The target is immunity protein Imm1 from Streptoalloteichus: MTYALDVYYYRHDDADSDEPTIVRTRAELDSLIDYIASHEQPNPPVLYARERPRRGRRQRPDHQLTFDLSAAADVGALAYLGEDPDEPGENATGAWVTHTELPVGDAPPLYLDKHVPYQFPTSSALPLERVRAALHEFMTTGQRPRCVQWQDWVRS

The starting design is a 67-residue minibinder: SLNFSEELLEREVKYLSETKEVTPGTISGYFREIIEKVTGIKVDDLTLDQNNEIHDKLMEFYIKYHF

The predicted pose of the binder on its target:
């Protein structure tokens, strides 16, 4: 089963819109990733899987995926909020960022928020092909991607 | 190290979660306002380490109350 995605990102031709772009196909997702890679984002894009349930009085999504990338350096990183896929049925929300044991040398800073600012750890930076694969898996499963490694977002 | 009240930060994040329609387009502005209220320091005057310190704690509370 494939999820439709709500994607919040900056569009130069519609800069003041607060509405998400709906992505329904793999080809649309690849086109969106290519656009983001070639057009500077004032803040990292945010994605929700549309068919997932909403929770609580305010009917908020029960998850969130965000990512940042640098096409020039061929790297990116992802952050996920939601249920731990390895402990299904547990209703505790966790937060993770990507992790690699083989960091990309001289990678530029990647951001969780460019306005505060707030950076990914350097160990979150993956080759862009891995970020693209993770985004496609998210579209397929609606869950935290398994094709990349994760570390706790907030370090102790 | 940055001096701030974690209790005040938690209250501000809880209030945000209970009273505002938070979107990806508005959340950074709210976070900046909260950080400045809690620290008494403009975000642009904080060091990277100070931002990381308070933002990590802010995210802990955001996860607790938003989801």
């Amino acid at each position: 089963m494939t999820y439709a995605l709500d994607v919040y990102y900056y569009r130069h031709d519609d800069a003041d819109s607060d509405e998400p772009t709906i992505v329904r196909t793999r080809a649309e997702l690849d086109s969106l990733i290519d656009y983001i890679a070639s057009h500077e984002q004032p803040n990292p894009p945010v994605l929700y899987a549309r068919e997932r349930p909403r929770r609580g009085r305010r009917q908020r999504p029960d998850h969130q995926l965000t990512f940042d990338l640098s096409a020039a350096a061929d790297v990116g990183a992802l952050a996920y909020l939601g249920e731990d896929p390895d402990e299904p049925g547990e209703n505790a929300t966790g937060a993770w960022v990507t992790h690699t044991e083989l960091p990309v040398g001289d990678a530029p800073p990647l951001y969780l928020d460019k306005h505060v600012p707030y950076q990914f750890p350097t160990s979150s930076a993956l080759p862009l092909e891995r970020v693209r694969a993770a985004l496609h898996e998210f579209m397929t499963t609606g869950q935290r991607p398994r094709c990349v490694q994760w570390q706790d977002w907030v370090r102790s | 190290s940055l001096n701030f009240s974690e209790e005040l930060l938690e209250r501000e994040v809880k209030y945000l979660s209970e009273t505002k329609e938070v979107t990806p387009g508005t959340i950074s502005g709210y976070f900046r306002e909260i950080i400045e209220k809690v620290t008494g320091i403009k975000v642009d005057d904080l060091t990277l380490d100070q931002n990381n310190e308070i933002h990590d704690k802010l995210m802990e509370f955001y996860i607790k109350y938003h989801f």

The binder's first helix and the loop after it meet target Arg58 and Arg60. Its second and third helices lie against the target loop from Asp113 to Gln119, and its C-terminal end reaches the strands bearing target Leu81 and Thr93. All structures and binding effects here are predicted by computer rather than measured.

The first candidate changes binder Ser17 to Val and Thr26 to Asn. Ser17, in the first helix, makes a backbone hydrogen bond to target Arg60, while loop residue Thr26 has no steady partner. Predicted affinity increases, and this becomes the running best. Val17 keeps the bond, Asn26 stays unengaged, and binder Ile63 loses touch with target Leu81, so the contacts do not explain the gain.

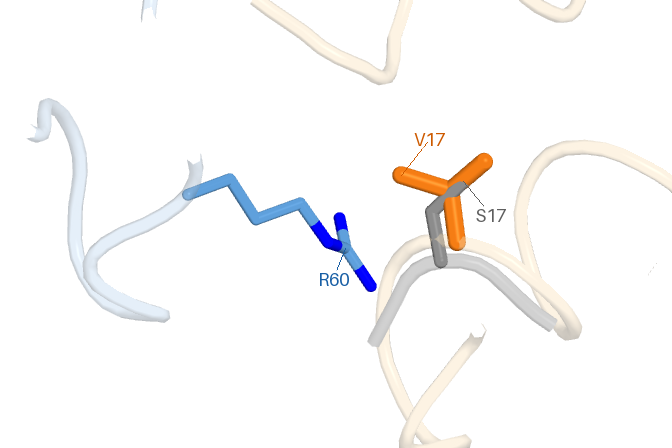
Binder Ser17 to Val beside target Arg60, with the old side chain gray, the new one orange and the target blue. In every panel, a dashed line is a polar contact in that particular model; some don't hold up in repeat predictions, and the text doesn't count them.

Next come binder Pro24 to Ile and Phe67 to Arg. The loop proline rests on target Tyr8 and Val46, and the terminal phenylalanine on target Asp62, Leu81 and Thr93. Predicted affinity decreases sharply. Ile24 adds target Tyr48 to the proline's partners, but Arg67 only grazes target Asn91 and Thr93. Losing the aromatic packing is a likely cause, though the replacements are not tested separately.

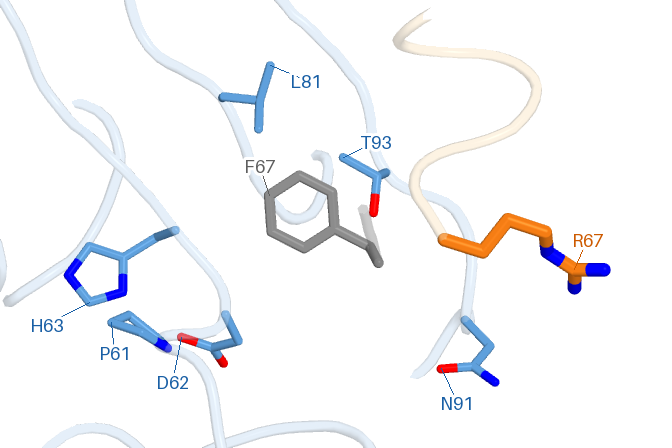
Binder Phe67 to Arg, near target Asp62, Leu81, Asn91 and Thr93.

Another candidate pairs binder Val17 to Ala with Asn52 to Met. Val17 has the backbone bond to target Arg60, and Asn52, in the third helix, hydrogen-bonds to the backbone of target Gln119. The pair is expected to enhance affinity and is carried forward. Ala17 retains its bond, Met52 lies against target Tyr118 and Gln119, and binder Ile63 regains target Leu81. The added packing may help, but neither replacement can take sole credit.

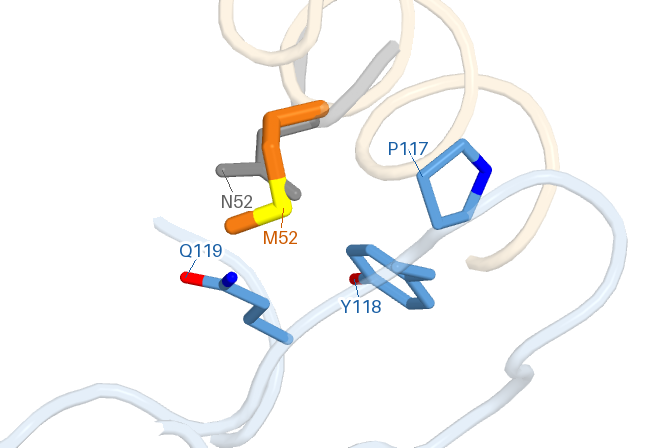
Binder Asn52 to Met, beside target Pro117, Tyr118 and Gln119.

Binder His66 to Glu alters a residue at the end of the third helix that only brushes target Arg60. Predicted affinity decreases. Glu66 settles against that arginine and forms a salt bridge, which looks favorable and leaves the loss unexplained.

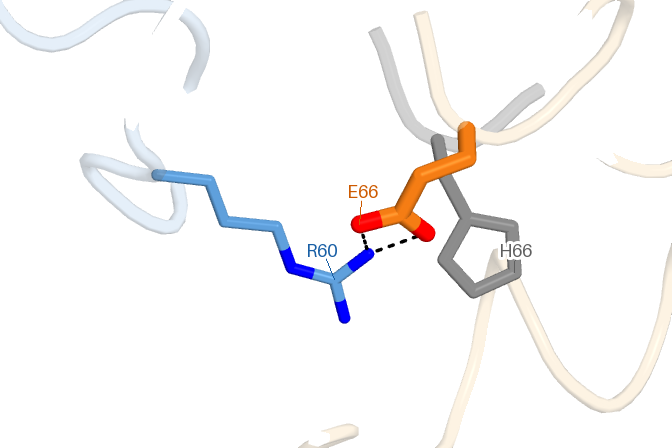
Binder His66 to Glu, next to target Arg60.

In the binder's second helix, the replacements are Ser28 to Asn and Arg32 to Gln. Ser28 hydrogen-bonds to target Asn43 and Asp113, Arg32 to the backbone of target His115, and both lean on that histidine. Together they are expected to reduce affinity. Asn28 merely rests against Asp113 and Gln32 has no lasting contact, so the missing hydrogen bonds probably matter.

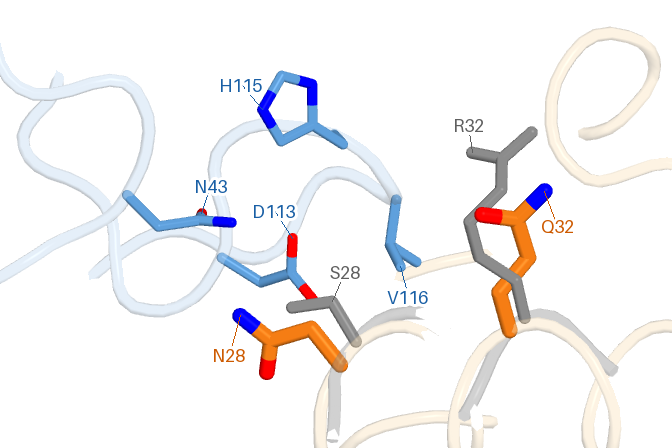
Binder Ser28 to Asn and Arg32 to Gln, with target Asn43, Asp113 and His115.

Binder Met52 to Gln puts an amide where methionine touches target Tyr118 and Gln119. Predicted affinity is essentially unchanged, and Met52 stays. Gln52 keeps both partners and bonds to the Gln119 backbone, while binder Asn51 loses target Pro117. This spot apparently accepts a polar side chain that can still pack.

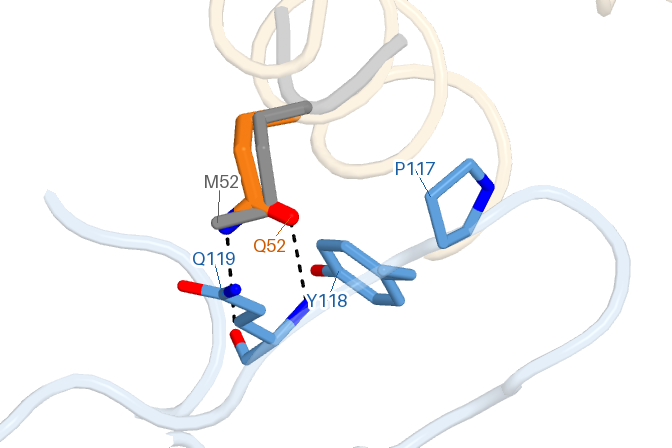
Binder Met52 to Gln, alongside target Pro117, Tyr118 and Gln119.

The next pair is binder Lys20 to Glu and Asn51 to Gly. Loop residue Lys20 makes a backbone bond to target Arg60. Asn51, in the third helix, sits against target Val116 and Pro117 and hydrogen-bonds to the Val116 backbone. Here predicted affinity decreases. Glu20 preserves its bond, but Gly51 has no steady contact, and binder Met59 loses target Tyr118. Glycine is the likelier culprit, since it removes a side chain and tends to loosen helices.

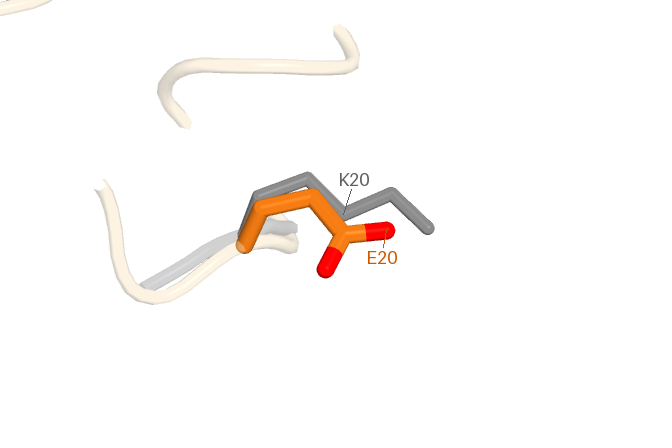
Binder Lys20 to Glu, with no target residue near enough to draw.

Binder Glu21 to Asp arrives with Glu60 to Phe. Glu21 forms a salt bridge from its loop to target Arg58, while Glu60, in the third helix, skims target Val154. Predicted affinity holds steady, and neither replacement is kept. The shorter acid still reaches Arg58 and Phe60 still only skims Val154, which may be why little changes.

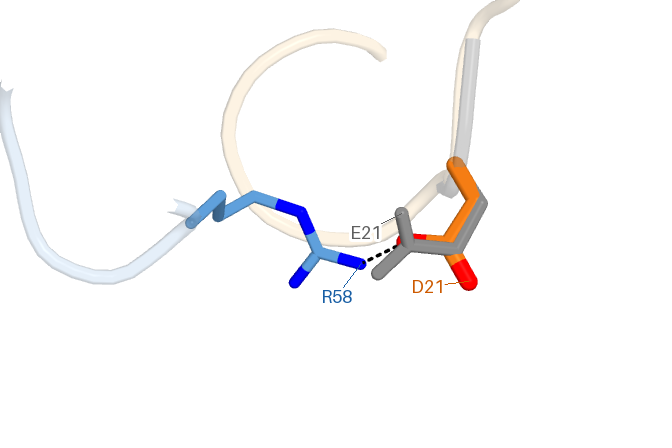
Binder Glu21 to Asp, beside target Arg58.

In the binder's third helix, His55 to Phe changes a ring lying against target Val116 and Tyr118. Predicted affinity increases, giving a new running best. Phe55 keeps both neighbors and adds target Trp153. Elsewhere, binder Phe31, Tyr62 and Ile63 gain target Val116, Leu81 and Gly94, respectively, while binder Val43 and Met59 give up some packing. A larger, nonpolar ring probably suits this hydrophobic patch better than polar histidine.

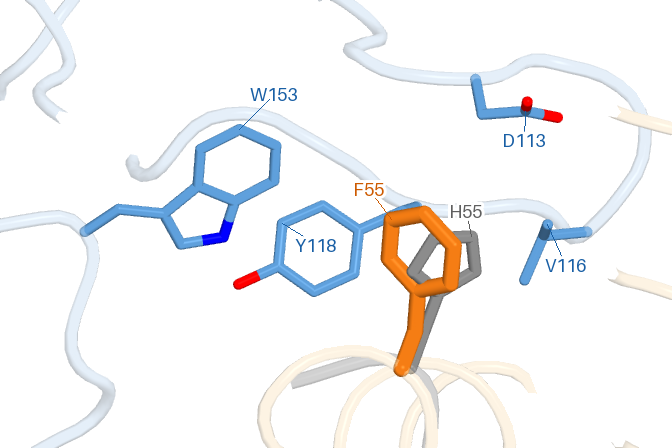
Binder His55 to Phe, among target Asp113, Val116, Tyr118 and Trp153.

The same binder helix now receives Leu48 to Gln and Asp56 to Lys. Leu48 contacts target Pro117 and Gln119, while Asp56 hydrogen-bonds to target Tyr118 and lies against target Arg155. This candidate is expected to reduce affinity. Both new side chains make only glancing contact, and binder Asn51 and Met52 lose packing too. Beyond those losses, a positive lysine may be unwelcome near Arg155.

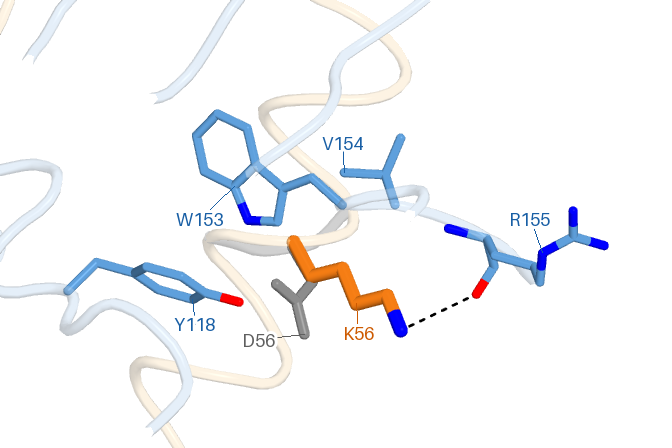
Binder Asp56 to Lys, near target Tyr118, Trp153, Val154 and Arg155.

Binder Ile35 to Ala is combined with Phe67 to Leu. Ile35, in the second helix, hardly reaches target Val116, whereas Phe67 now spreads across target Asp62, His63, Gln64, Leu81 and Thr93. A large decrease in predicted affinity follows. Ala35 has no stable contact, and Leu67 retains only Leu81 and Thr93. Leucine seems unable to cover the ring's footprint, although alanine could also weaken the binder's own fold.

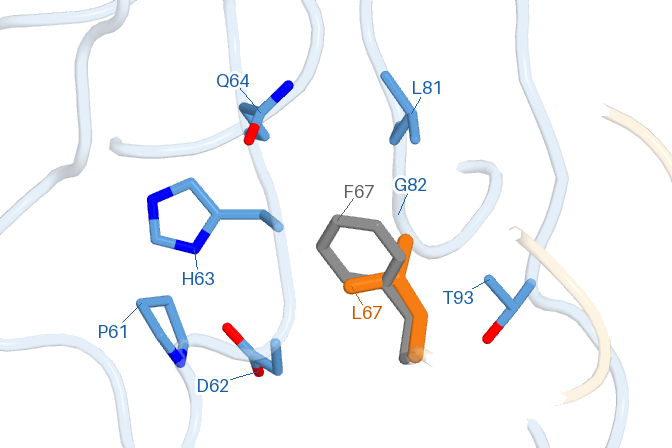
Binder Phe67 to Leu, with target Asp62, His63, Gln64, Leu81 and Thr93.

Binder Ile63 to Leu reshapes a third-helix side chain resting on target Leu81, Thr93, Gly94 and Ala95. Predicted affinity stays about level, so Ile63 remains. Leucine keeps those partners and extends to target Val154, Arg155 and Ser156, while binder Phe67 loses target Gln64. Either branched hydrophobic residue appears adequate.

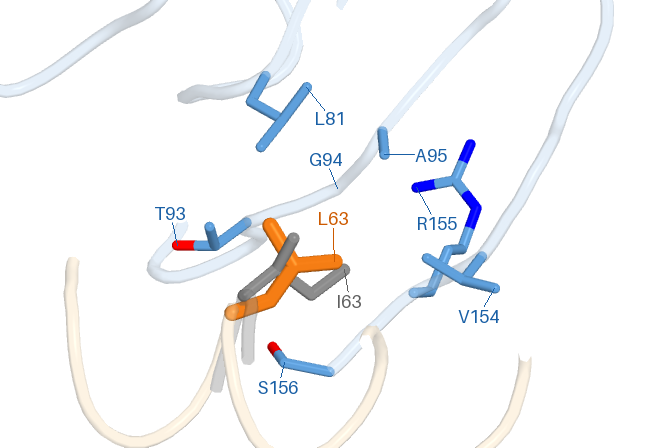
Binder Ile63 to Leu, near target Leu81, Thr93, Ala95 and Arg155.

Another pairing is binder Leu48 to Asn and Asn51 to Phe. Leu48 touches target Pro117 and Gln119, and Asn51 holds target Val116 and Pro117. Predicted affinity decreases steeply. Asn48 disengages, and Phe51 meets target Val116 and Tyr118 but lacks asparagine's hydrogen bond. Binder Ser28 and Arg32 also stop packing against target His115, suggesting that the pair disturbs the fit along this whole loop.

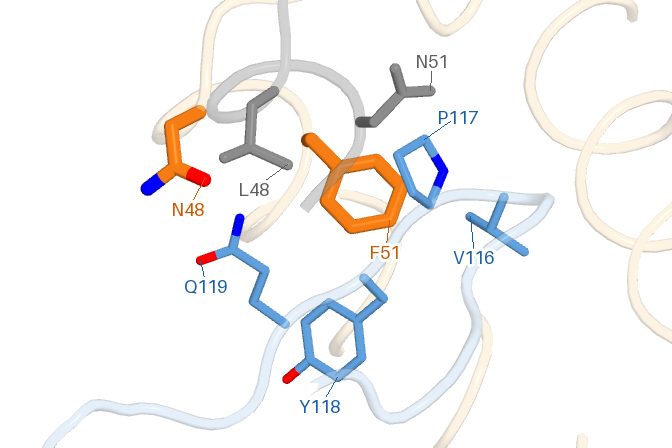
Binder Asn51 to Phe and Leu48 to Asn, along target Val116 through Gln119.

Binder Asp56 to Glu lengthens the acid that bonds to target Tyr118 and touches target Arg155. There is no appreciable change in predicted affinity, and Asp56 is retained. Glu56 keeps the Tyr118 bond without the Arg155 contact, so the bond or the negative charge may count for more than length.

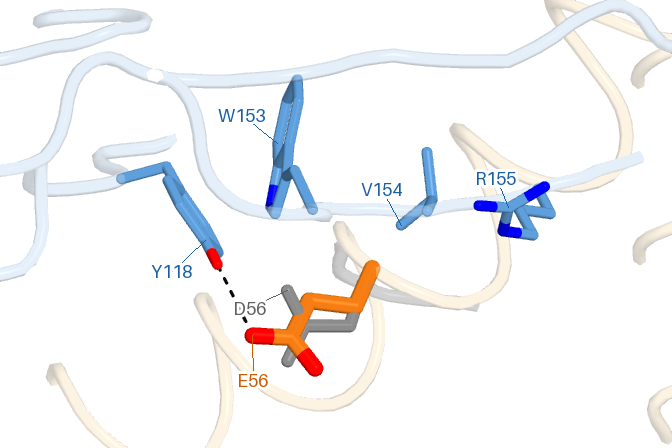
Binder Asp56 to Glu, beside target Tyr118, Trp153, Val154 and Arg155.

Binder Pro24 to Glu comes with Tyr62 to Gly. The proline sits on target Tyr8 and Val46, and the third-helix tyrosine on target Leu81. The combination is expected to reduce affinity greatly. Glu24 adds a hydrogen bond to target Tyr48 and a salt bridge to target Arg60, but binder Ala17 and Lys20 lose their backbone bonds to that arginine. Gly62 loses Leu81 and may destabilize its helix, so either replacement could be responsible.

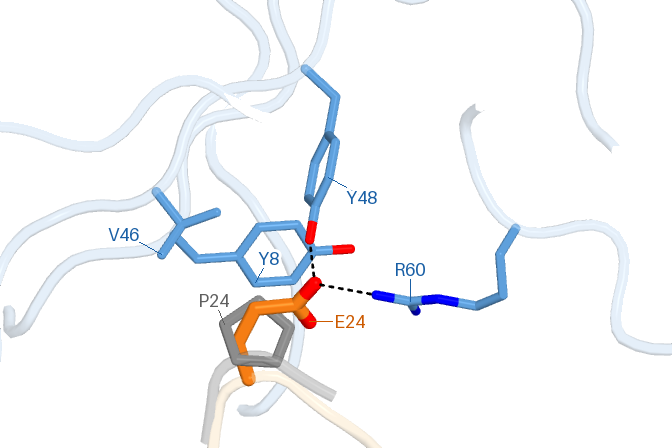
Binder Pro24 to Glu, among target Tyr8, Val46, Tyr48 and Arg60.

Binder Met52 to Thr shortens the side chain lying on target Tyr118 and Gln119. Predicted affinity is much the same, and the running best stands. Thr52 holds only Tyr118, while binder Leu48 and Asn51 lose target Pro117. Met, Gln and Thr all reach the tyrosine, which may be all this position needs.

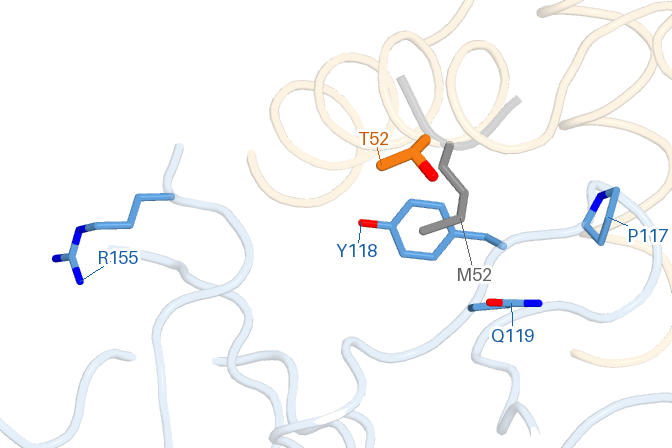
Binder Met52 to Thr, near target Pro117, Tyr118, Gln119 and Arg155.

Around the end of the binder's first helix, Glu18 to Asp and Lys20 to Gln alter residues with backbone bonds to target Arg58 and Arg60, respectively. Predicted affinity scarcely moves, and neither is adopted. Both bonds persist, and Asp18 adds another to target Arg57. Because the bonds involve backbone, side-chain identity plausibly matters little.

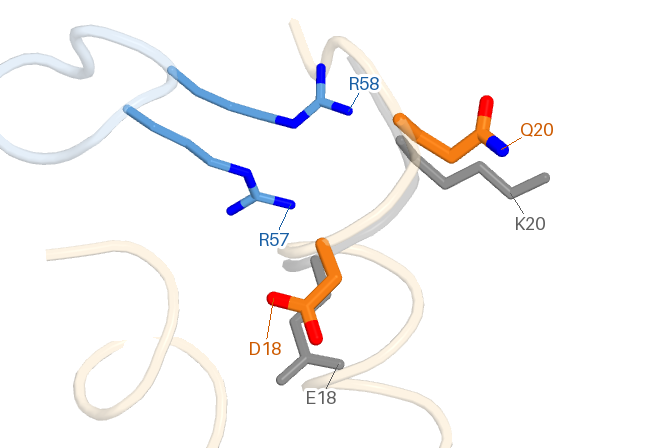
Binder Glu18 to Asp and Lys20 to Gln, with target Arg57 and Arg58.

The best design overall carries Ser17 to Ala (by way of Val), Thr26 to Asn, Asn52 to Met and His55 to Phe. Its interface is modelled with confidence, and its predicted affinity is far above that of the start.

Its sequence is: SLNFSEELLEREVKYLAETKEVTPGNISGYFREIIEKVTGIKVDDLTLDQNMEIFDKLMEFYIKYHF

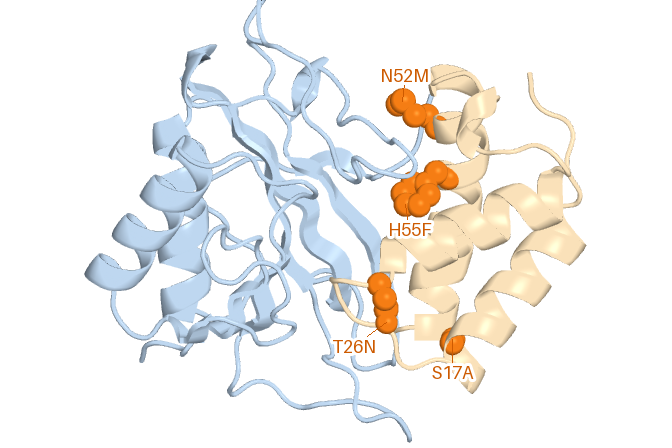
The whole final complex, with the target pale blue, the binder pale orange and side chains that differ from the start as orange spheres.

Against Imm1, the predictions favor aromatic rings in two places: binder Phe55 against target Val116, Tyr118 and Trp153, and binder Phe67 across target Asp62 to Gln64, Leu81 and Thr93. Only Phe55 is supported by an isolated replacement. Around them, binder position 63 accepts Ile or Leu, and position 52 accepts Met, Gln or Thr. Paired replacements also argue for keeping binder Pro24, Leu48 and Tyr62.

For polar contacts, the predictions favor binder Ser28, Arg32, Asn51 and an acid at position 56, all hydrogen-bonding to the target loop from Asp113 to Gln119. Target Arg58 and Arg60 are served by backbone bonds from binder positions 17, 18 and 20, plus either acid at 21. The changes to avoid in the binder, judging by predicted affinity, are Glu at 66 and, with the uncertainty of paired replacements, a nonaromatic residue at 67, Lys at 56, Phe at 51 and glycine on the contact face of the third helix.